Engineer: An arginine sits in a loop at one side of this site, on a thioesterase domain-containing protein from Pseudomonadota.

The target is: MNPQQMTGLEIMQAFAAGHFPKPGIAKTMPMEVETVEANRVVFAVTADERHTNPLGGVHGGFAATVLDSVTGCATHTALGAGESYGTIELNVKMSKAIPFNRTLRAEGKVINVSSRLVISEGSIRDADGTLYAYGTATCMILR

The starting minibinder, 65 residues long, is: SNLRPLTPKEREWYEDMVQIEERGLAELDADIADPKTPDQERRFSKIVRPQVIEKIRNLKERLAQ

Here is the predicted structure of the unmutated complex.
Amino acid sequence: MNPQQMTGLEIMQAFAAGHFPKPGIAKTMPMEVETVEANRVVFAVTADERHTNPLGGVHGGFAATVLDSVTGCATHTALGAGESYGTIELNVKMSKAIPFNRTLRAEGKVINVSSRLVISEGSIRDADGTLYAYGTATCMILR
Amino acid sequence: SNLRPLTPKEREWYEDMVQIEERGLAELDADIADPKTPDQERRFSKIVRPQVIEKIRNLKERLAQ
């Protein structure tokens, strides 16, 4: 497999199939790829004791990291072969405290693709659809 | 370094990513230098450029192990 000849969607699907090295962030922030399709990804995510903030709750950085990952990965699915991207802006809104040791679903979706920019949104929800966090990202395409 | 050695498959991935990111860096440098680049696009390129430089450095460090 050669990333330079693969579309971003093909690369992300290959990650989901276990064909490429896992990034270190997936080991420290438990995230497993559940769905990869054009303009959309879903991860199963679970906060654990390592993510405890000084006051005993799940650190807000867990949600921010998850939203960065799903918006970045969704952006990646919209890219052509040999293209890369960099995130210019990530906005995160916290809606509900993330529980420990419960699997949530994080969804990333491409909202808009221009010649140089991709705008994506992300959400973290439980099985009942309750929103825990929401975010948007602007990414610059590198050709 | 405390990281394990890359497998051959992992090494190939890192080498390809370096090439991809180096092309991206060249594009950013050209955009920044070109007086015809729109101001907002130049500003975004300046934001992304240090991210790409650091990505390349990290990838090459890993490959050197």

How do they meet?

Analyst: The binder's first helix runs from target Pro3 and Phe20 to that arginine, Arg116, while its second covers target strand residues including Ile88 and Met140. All structures and binding changes here are computed, not measured.

Engineer: What happens on mutating binder Trp13 to Phe, Asp16 to Arg, Glu21 to Leu and Glu27 to Gln?

Analyst: Predicted binding is sharply reduced, with no reliable pose. Trp13 originally lies against target Pro3, Ile11, Phe15 and Phe20, but no single mutation can be blamed.

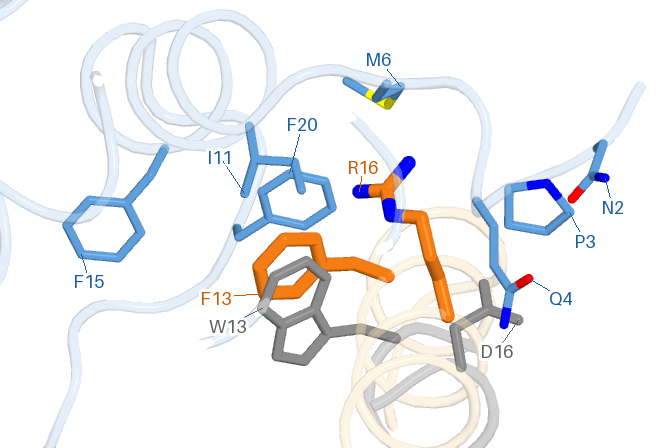
Trp13 to Phe and Asp16 to Arg near target Pro3 and Phe20, with old side chains gray, new ones orange and target residues blue. In every panel, a dashed line is a polar contact in that particular model; the text follows the consensus of the predictions, so the two can differ.

Engineer: And Asp31 to Leu?

Analyst: Predicted binding is essentially unchanged, so the starting design remains our baseline. A salt bridge to target Arg116 becomes a packing contact, while binder Glu27 gains a bridge to that arginine, perhaps compensating.

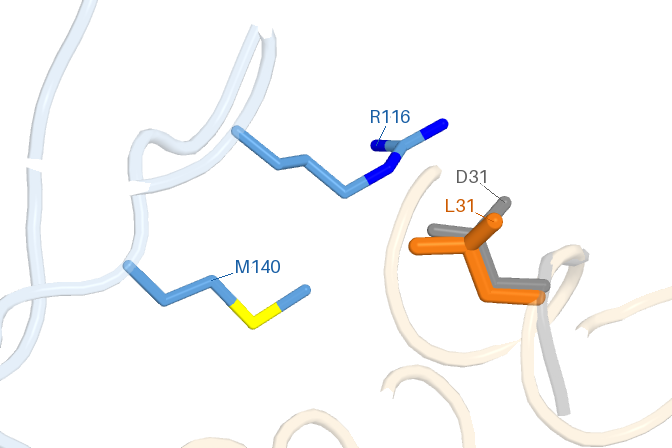
Asp31 to Leu near target Arg116 and Met140.

Engineer: What about Trp13 to Phe, Asp16 to Arg, Glu21 to Asp and Glu27 to Gly?

Analyst: This candidate reduces predicted binding. Asp21 gains a hydrogen bond to target Ser84, but Phe13 loses target Pro3 and Gly27 loses target Arg143. Binder Arg23 also loses its hydrogen bonds, so the losses may outweigh the gain.

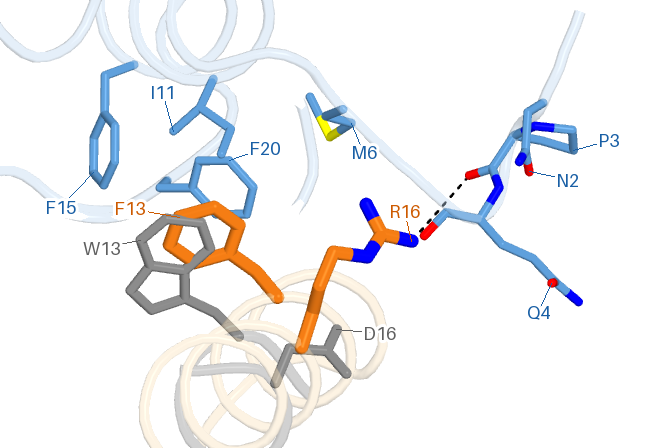
Trp13 to Phe and Asp16 to Arg near target Pro3, Gln4 and Phe20.

Engineer: Asp16 to Leu alone?

Analyst: Predicted binding is reduced. Leucine still touches target Pro3, but its side chain cannot hydrogen-bond to target Gln4. Binder Ile20 loses contact with both, suggesting that leucine disturbs the neighboring fit.

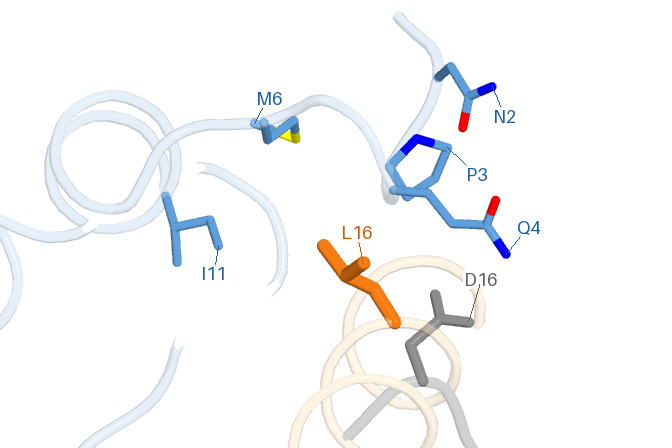
Asp16 to Leu near target Pro3 and Gln4.

Engineer: How about Glu12 to His, Gln19 to Val, Asp31 to Tyr and Ser45 to Asn?

Analyst: They greatly reduce predicted binding. Gln19's hydrogen bond to target Gln4 and Asp31's salt bridge become impossible, though the pose is too uncertain to establish a cause.

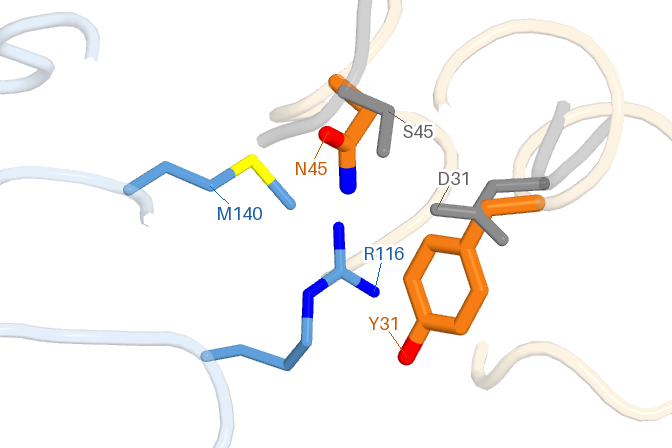
Ser45 to Asn and Asp31 to Tyr, overlaid on the baseline pose near target Arg116 and Met140.

Engineer: And Ser45 to Asp?

Analyst: Predicted binding is reduced, and the placement is uncertain. Serine only grazes target Arg116 and Met140, so a larger, charged group may fit poorly despite the nearby positive charge.

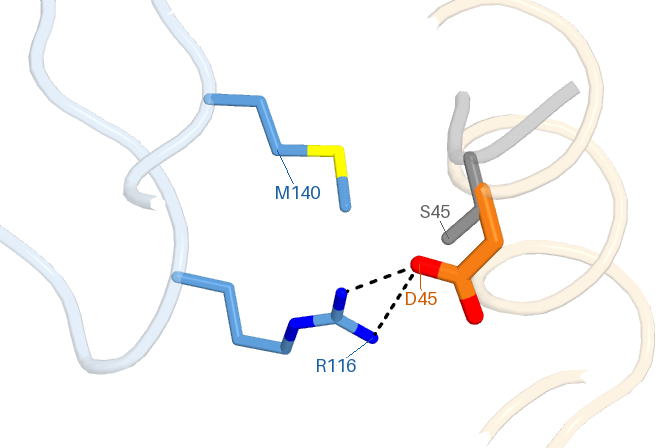
Ser45 to Asp near target Arg116 and Met140.

Engineer: What of Glu12 to Lys, Trp13 to Tyr, Asp31 to Glu and Glu41 to Gln?

Analyst: The reduction in predicted binding is large, with no dependable pose. Neutral glutamine cannot keep Glu41's salt bridge to target Arg116, one possible contributor.

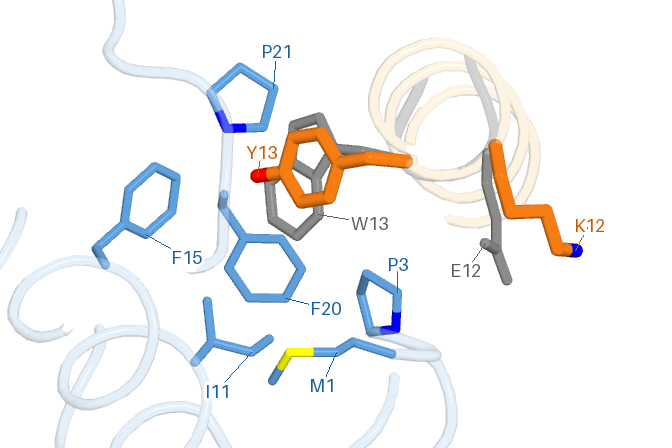
Trp13 to Tyr and Glu12 to Lys near target Pro3, Ile11 and Phe20.

Engineer: Lys9 to Arg, Ile20 to Val, Glu27 to Arg and Gln51 to Met?

Analyst: Predicted binding is strongly reduced. Originally, Lys9, Glu27 and Gln51 hydrogen-bond to the target backbone at His19, Arg143 and Thr87. Disrupting these may matter, but the new contacts are unresolved.

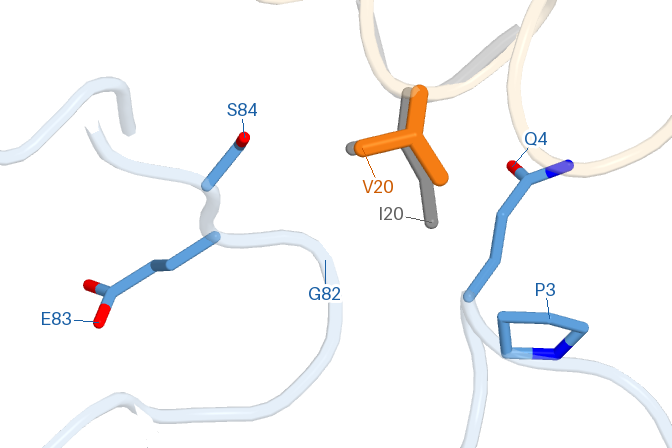
Ile20 to Val near target Pro3, Gln4 and Gly82.

Engineer: And Met17 to Phe?

Analyst: Predicted binding is improved, making this the baseline. Methionine has no steady contact, whereas the ring reaches target Pro3, plausibly a favorable aromatic–proline pairing. The gain comes despite binder Trp13 losing target Ile11 and binder Asp16 losing its hydrogen bond.

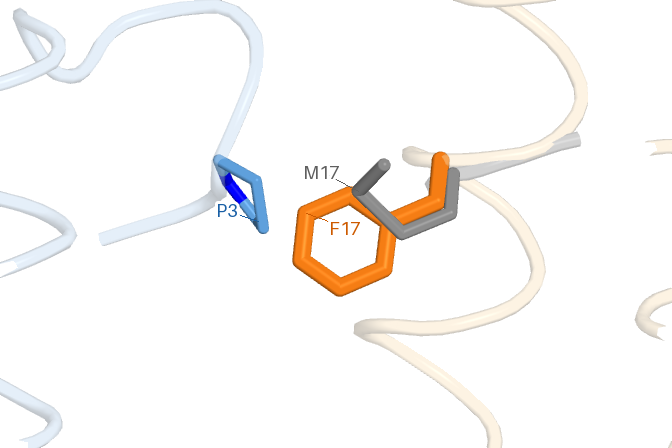
Met17 to Phe near target Pro3.

Engineer: What about Asp16 to Asn, Ile20 to Asn, Glu27 to Asp and Asp31 to Glu?

Analyst: This candidate's predicted binding is sharply reduced. Polar asparagine may poorly replace Ile20 against target Pro3, Gln4 and Gly82, but no trustworthy pose supports that inference.

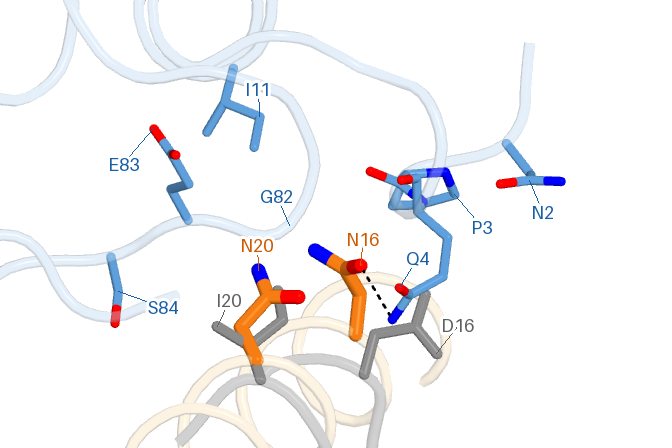
Ile20 to Asn and Asp16 to Asn near target Pro3, Gln4 and Gly82.

Engineer: Phe44 to Asp?

Analyst: That leaves predicted binding about unchanged, and the baseline stays. Aspartate loses target Leu117 but still meets target Ile88 and Met140, so the ring appears dispensable despite these hydrophobic neighbors.

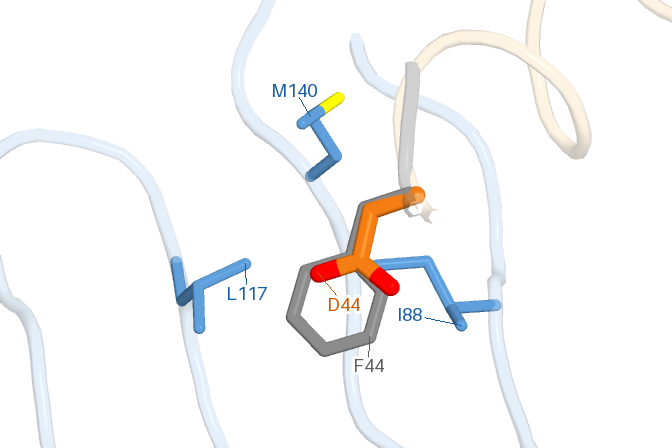
Phe44 to Asp near target Ile88, Leu117 and Met140.

Engineer: How about Lys9 to Glu, Trp13 to Met, Asp16 to Gly and Phe44 to Asp?

Analyst: Together they improve predicted binding and enter the baseline. Flexible Met13 keeps target Pro3 and Phe20, trading target Met6 for Met1. Glu9 and Gly16 make little contact, and Asp44 again loses target Leu117. Binder Tyr14 gains target Pro21 and binder Phe17 gains target Ile11, suggesting hydrophobic repacking, though no mutation earns individual credit.

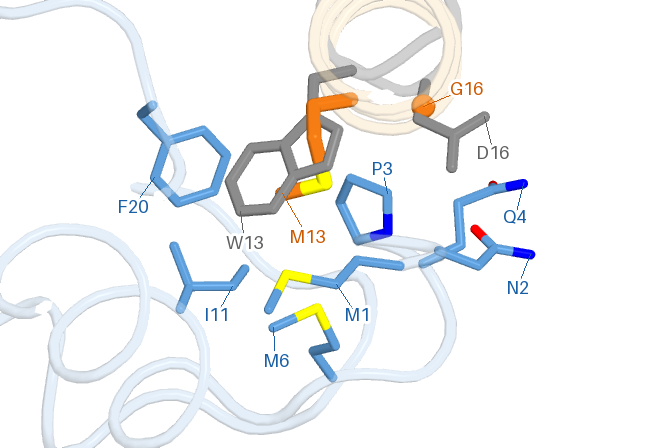
Trp13 to Met and Asp16 to Gly near target Met1, Pro3 and Phe20.

Engineer: And Phe17 to Met, Leu28 to Val, Asp31 to Leu and Gln40 to Glu?

Analyst: Predicted binding is improved, and this candidate becomes the baseline. Met17 retains only target Phe20, Val28 keeps target Leu142, Leu31 rests against target Arg116 without the salt bridge, and Glu40 has no steady partner. Binder Leu6 now reaches target Pro21, and binder Glu9 hydrogen-bonds to target His19. The benefit may therefore lie in the overall seating.

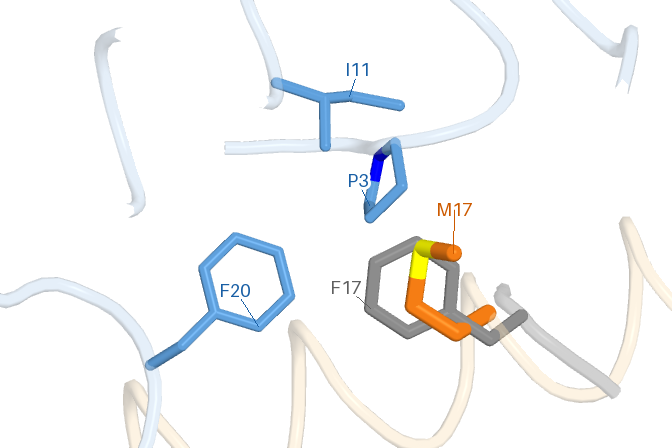
Phe17 to Met near target Pro3, Ile11 and Phe20.

Engineer: Pro35 to Gly?

Analyst: Predicted binding is effectively unchanged, so proline stays. Neither residue steadily touches the target from this binder loop.

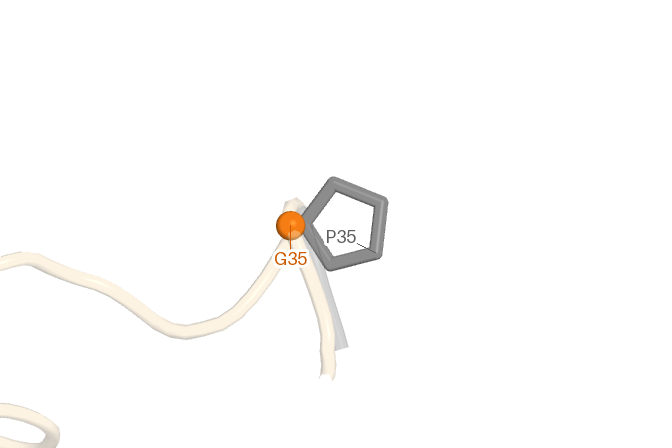
Pro35 to Gly, with no target residue close enough to draw.

Engineer: What of Glu9 to Gln, Glu21 to Phe, Glu41 to Trp and Ser45 to Glu?

Analyst: They reduce predicted binding severely. Tryptophan cannot form Glu41's salt bridge to target Arg116, and the added bulk may crowd the interface, although no clear pose emerges.

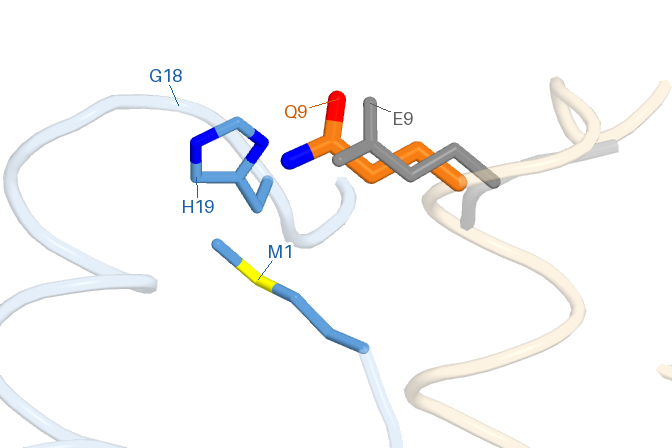
Glu9 to Gln, overlaid on the baseline pose near target His19.

Engineer: Glu9 to Tyr, Gln19 to Thr, Glu27 to Ile and Val28 to Trp?

Analyst: Predicted binding is greatly reduced, leaving the placement unclear. Isoleucine cannot reproduce Glu27's polar bonds to target Arg116 and Arg143, and tryptophan may be too large against target Leu142.

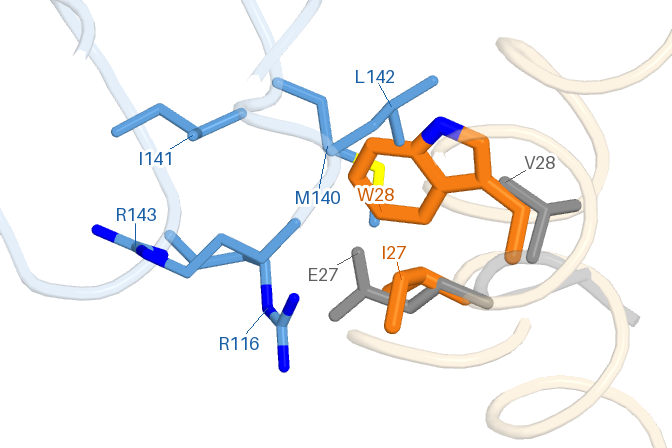
Glu27 to Ile and Val28 to Trp, overlaid on the baseline pose near target Arg116, Leu142 and Arg143.

Engineer: And Glu10 to Tyr?

Analyst: This mutation reduces predicted binding. Tyrosine keeps target Phe20 and Pro21, adding contact with target His19 and a hydrogen bond to target Gly18's backbone. Binder Leu6 loses target Pro21, but the contacts do not clearly explain the decline.

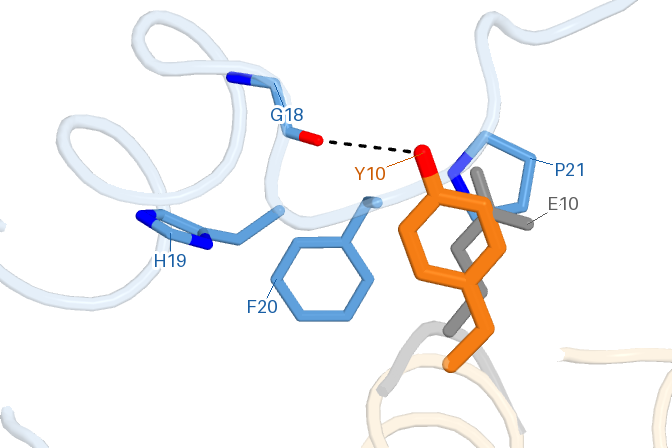
Glu10 to Tyr near target Gly18, His19, Phe20 and Pro21.

Engineer: How about Ser45 to Tyr?

Analyst: Predicted binding is sharply reduced. The ring makes fuller contact with target Met140, but binder Glu27 loses its salt bridge and its contact with target Leu142, while binder Arg23 no longer leans on target Arg143. The bulk may shift the neighboring helix.

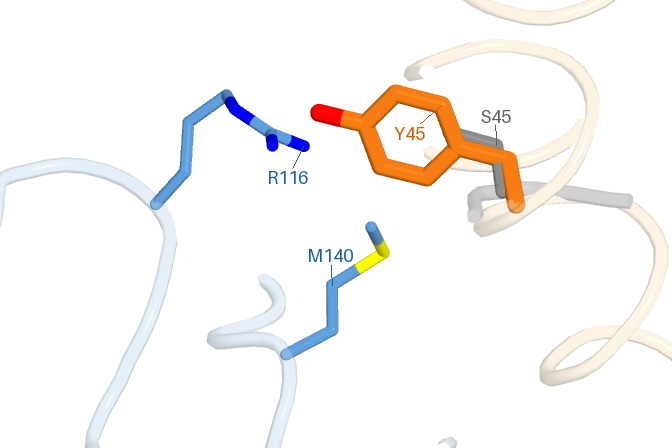
Ser45 to Tyr near target Arg116 and Met140.

Engineer: Which candidate is best overall?

Analyst: The standing baseline, whose predicted binding is greatly improved over the start: SNLRPLTPEEREMYEGMVQIEERGLAEVDALIADPKTPDEERRDSKIVRPQVIEKIRNLKERLAQ

It carries Lys9 to Glu, Trp13 to Met, Asp16 to Gly, Leu28 to Val, Asp31 to Leu, Gln40 to Glu and Phe44 to Asp, with position 17 back to methionine.

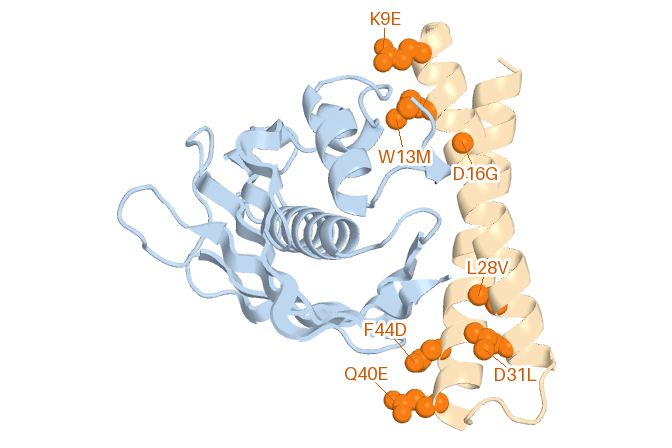
The final complex, with the target pale blue, the binder pale orange and side chains differing from the start as orange spheres.

Engineer: What does this target want from a binder?

Analyst: The predictions favor nonpolar coverage of target Pro3, Phe20 and Pro21, here from binder Leu6, Met13, Tyr14, Met17 and Ile20. They also favor acidic binder residues at 27 and 41 beside target Arg116, while position 31 tolerates leucine. Aliphatic binder Val28, Ile47 and Val48 cover target Ile88, Met140 and Leu142, and binder Gln51 and Lys55 hydrogen-bond to a target strand's backbone. Most of these preferences are inferred from contacts and grouped mutations.

Single mutations argue for keeping binder Ser45 small and uncharged, and avoiding leucine at 16 and tyrosine at 10. A larger side chain can gain contacts yet reduce predicted binding, so check what the rest of the binder loses.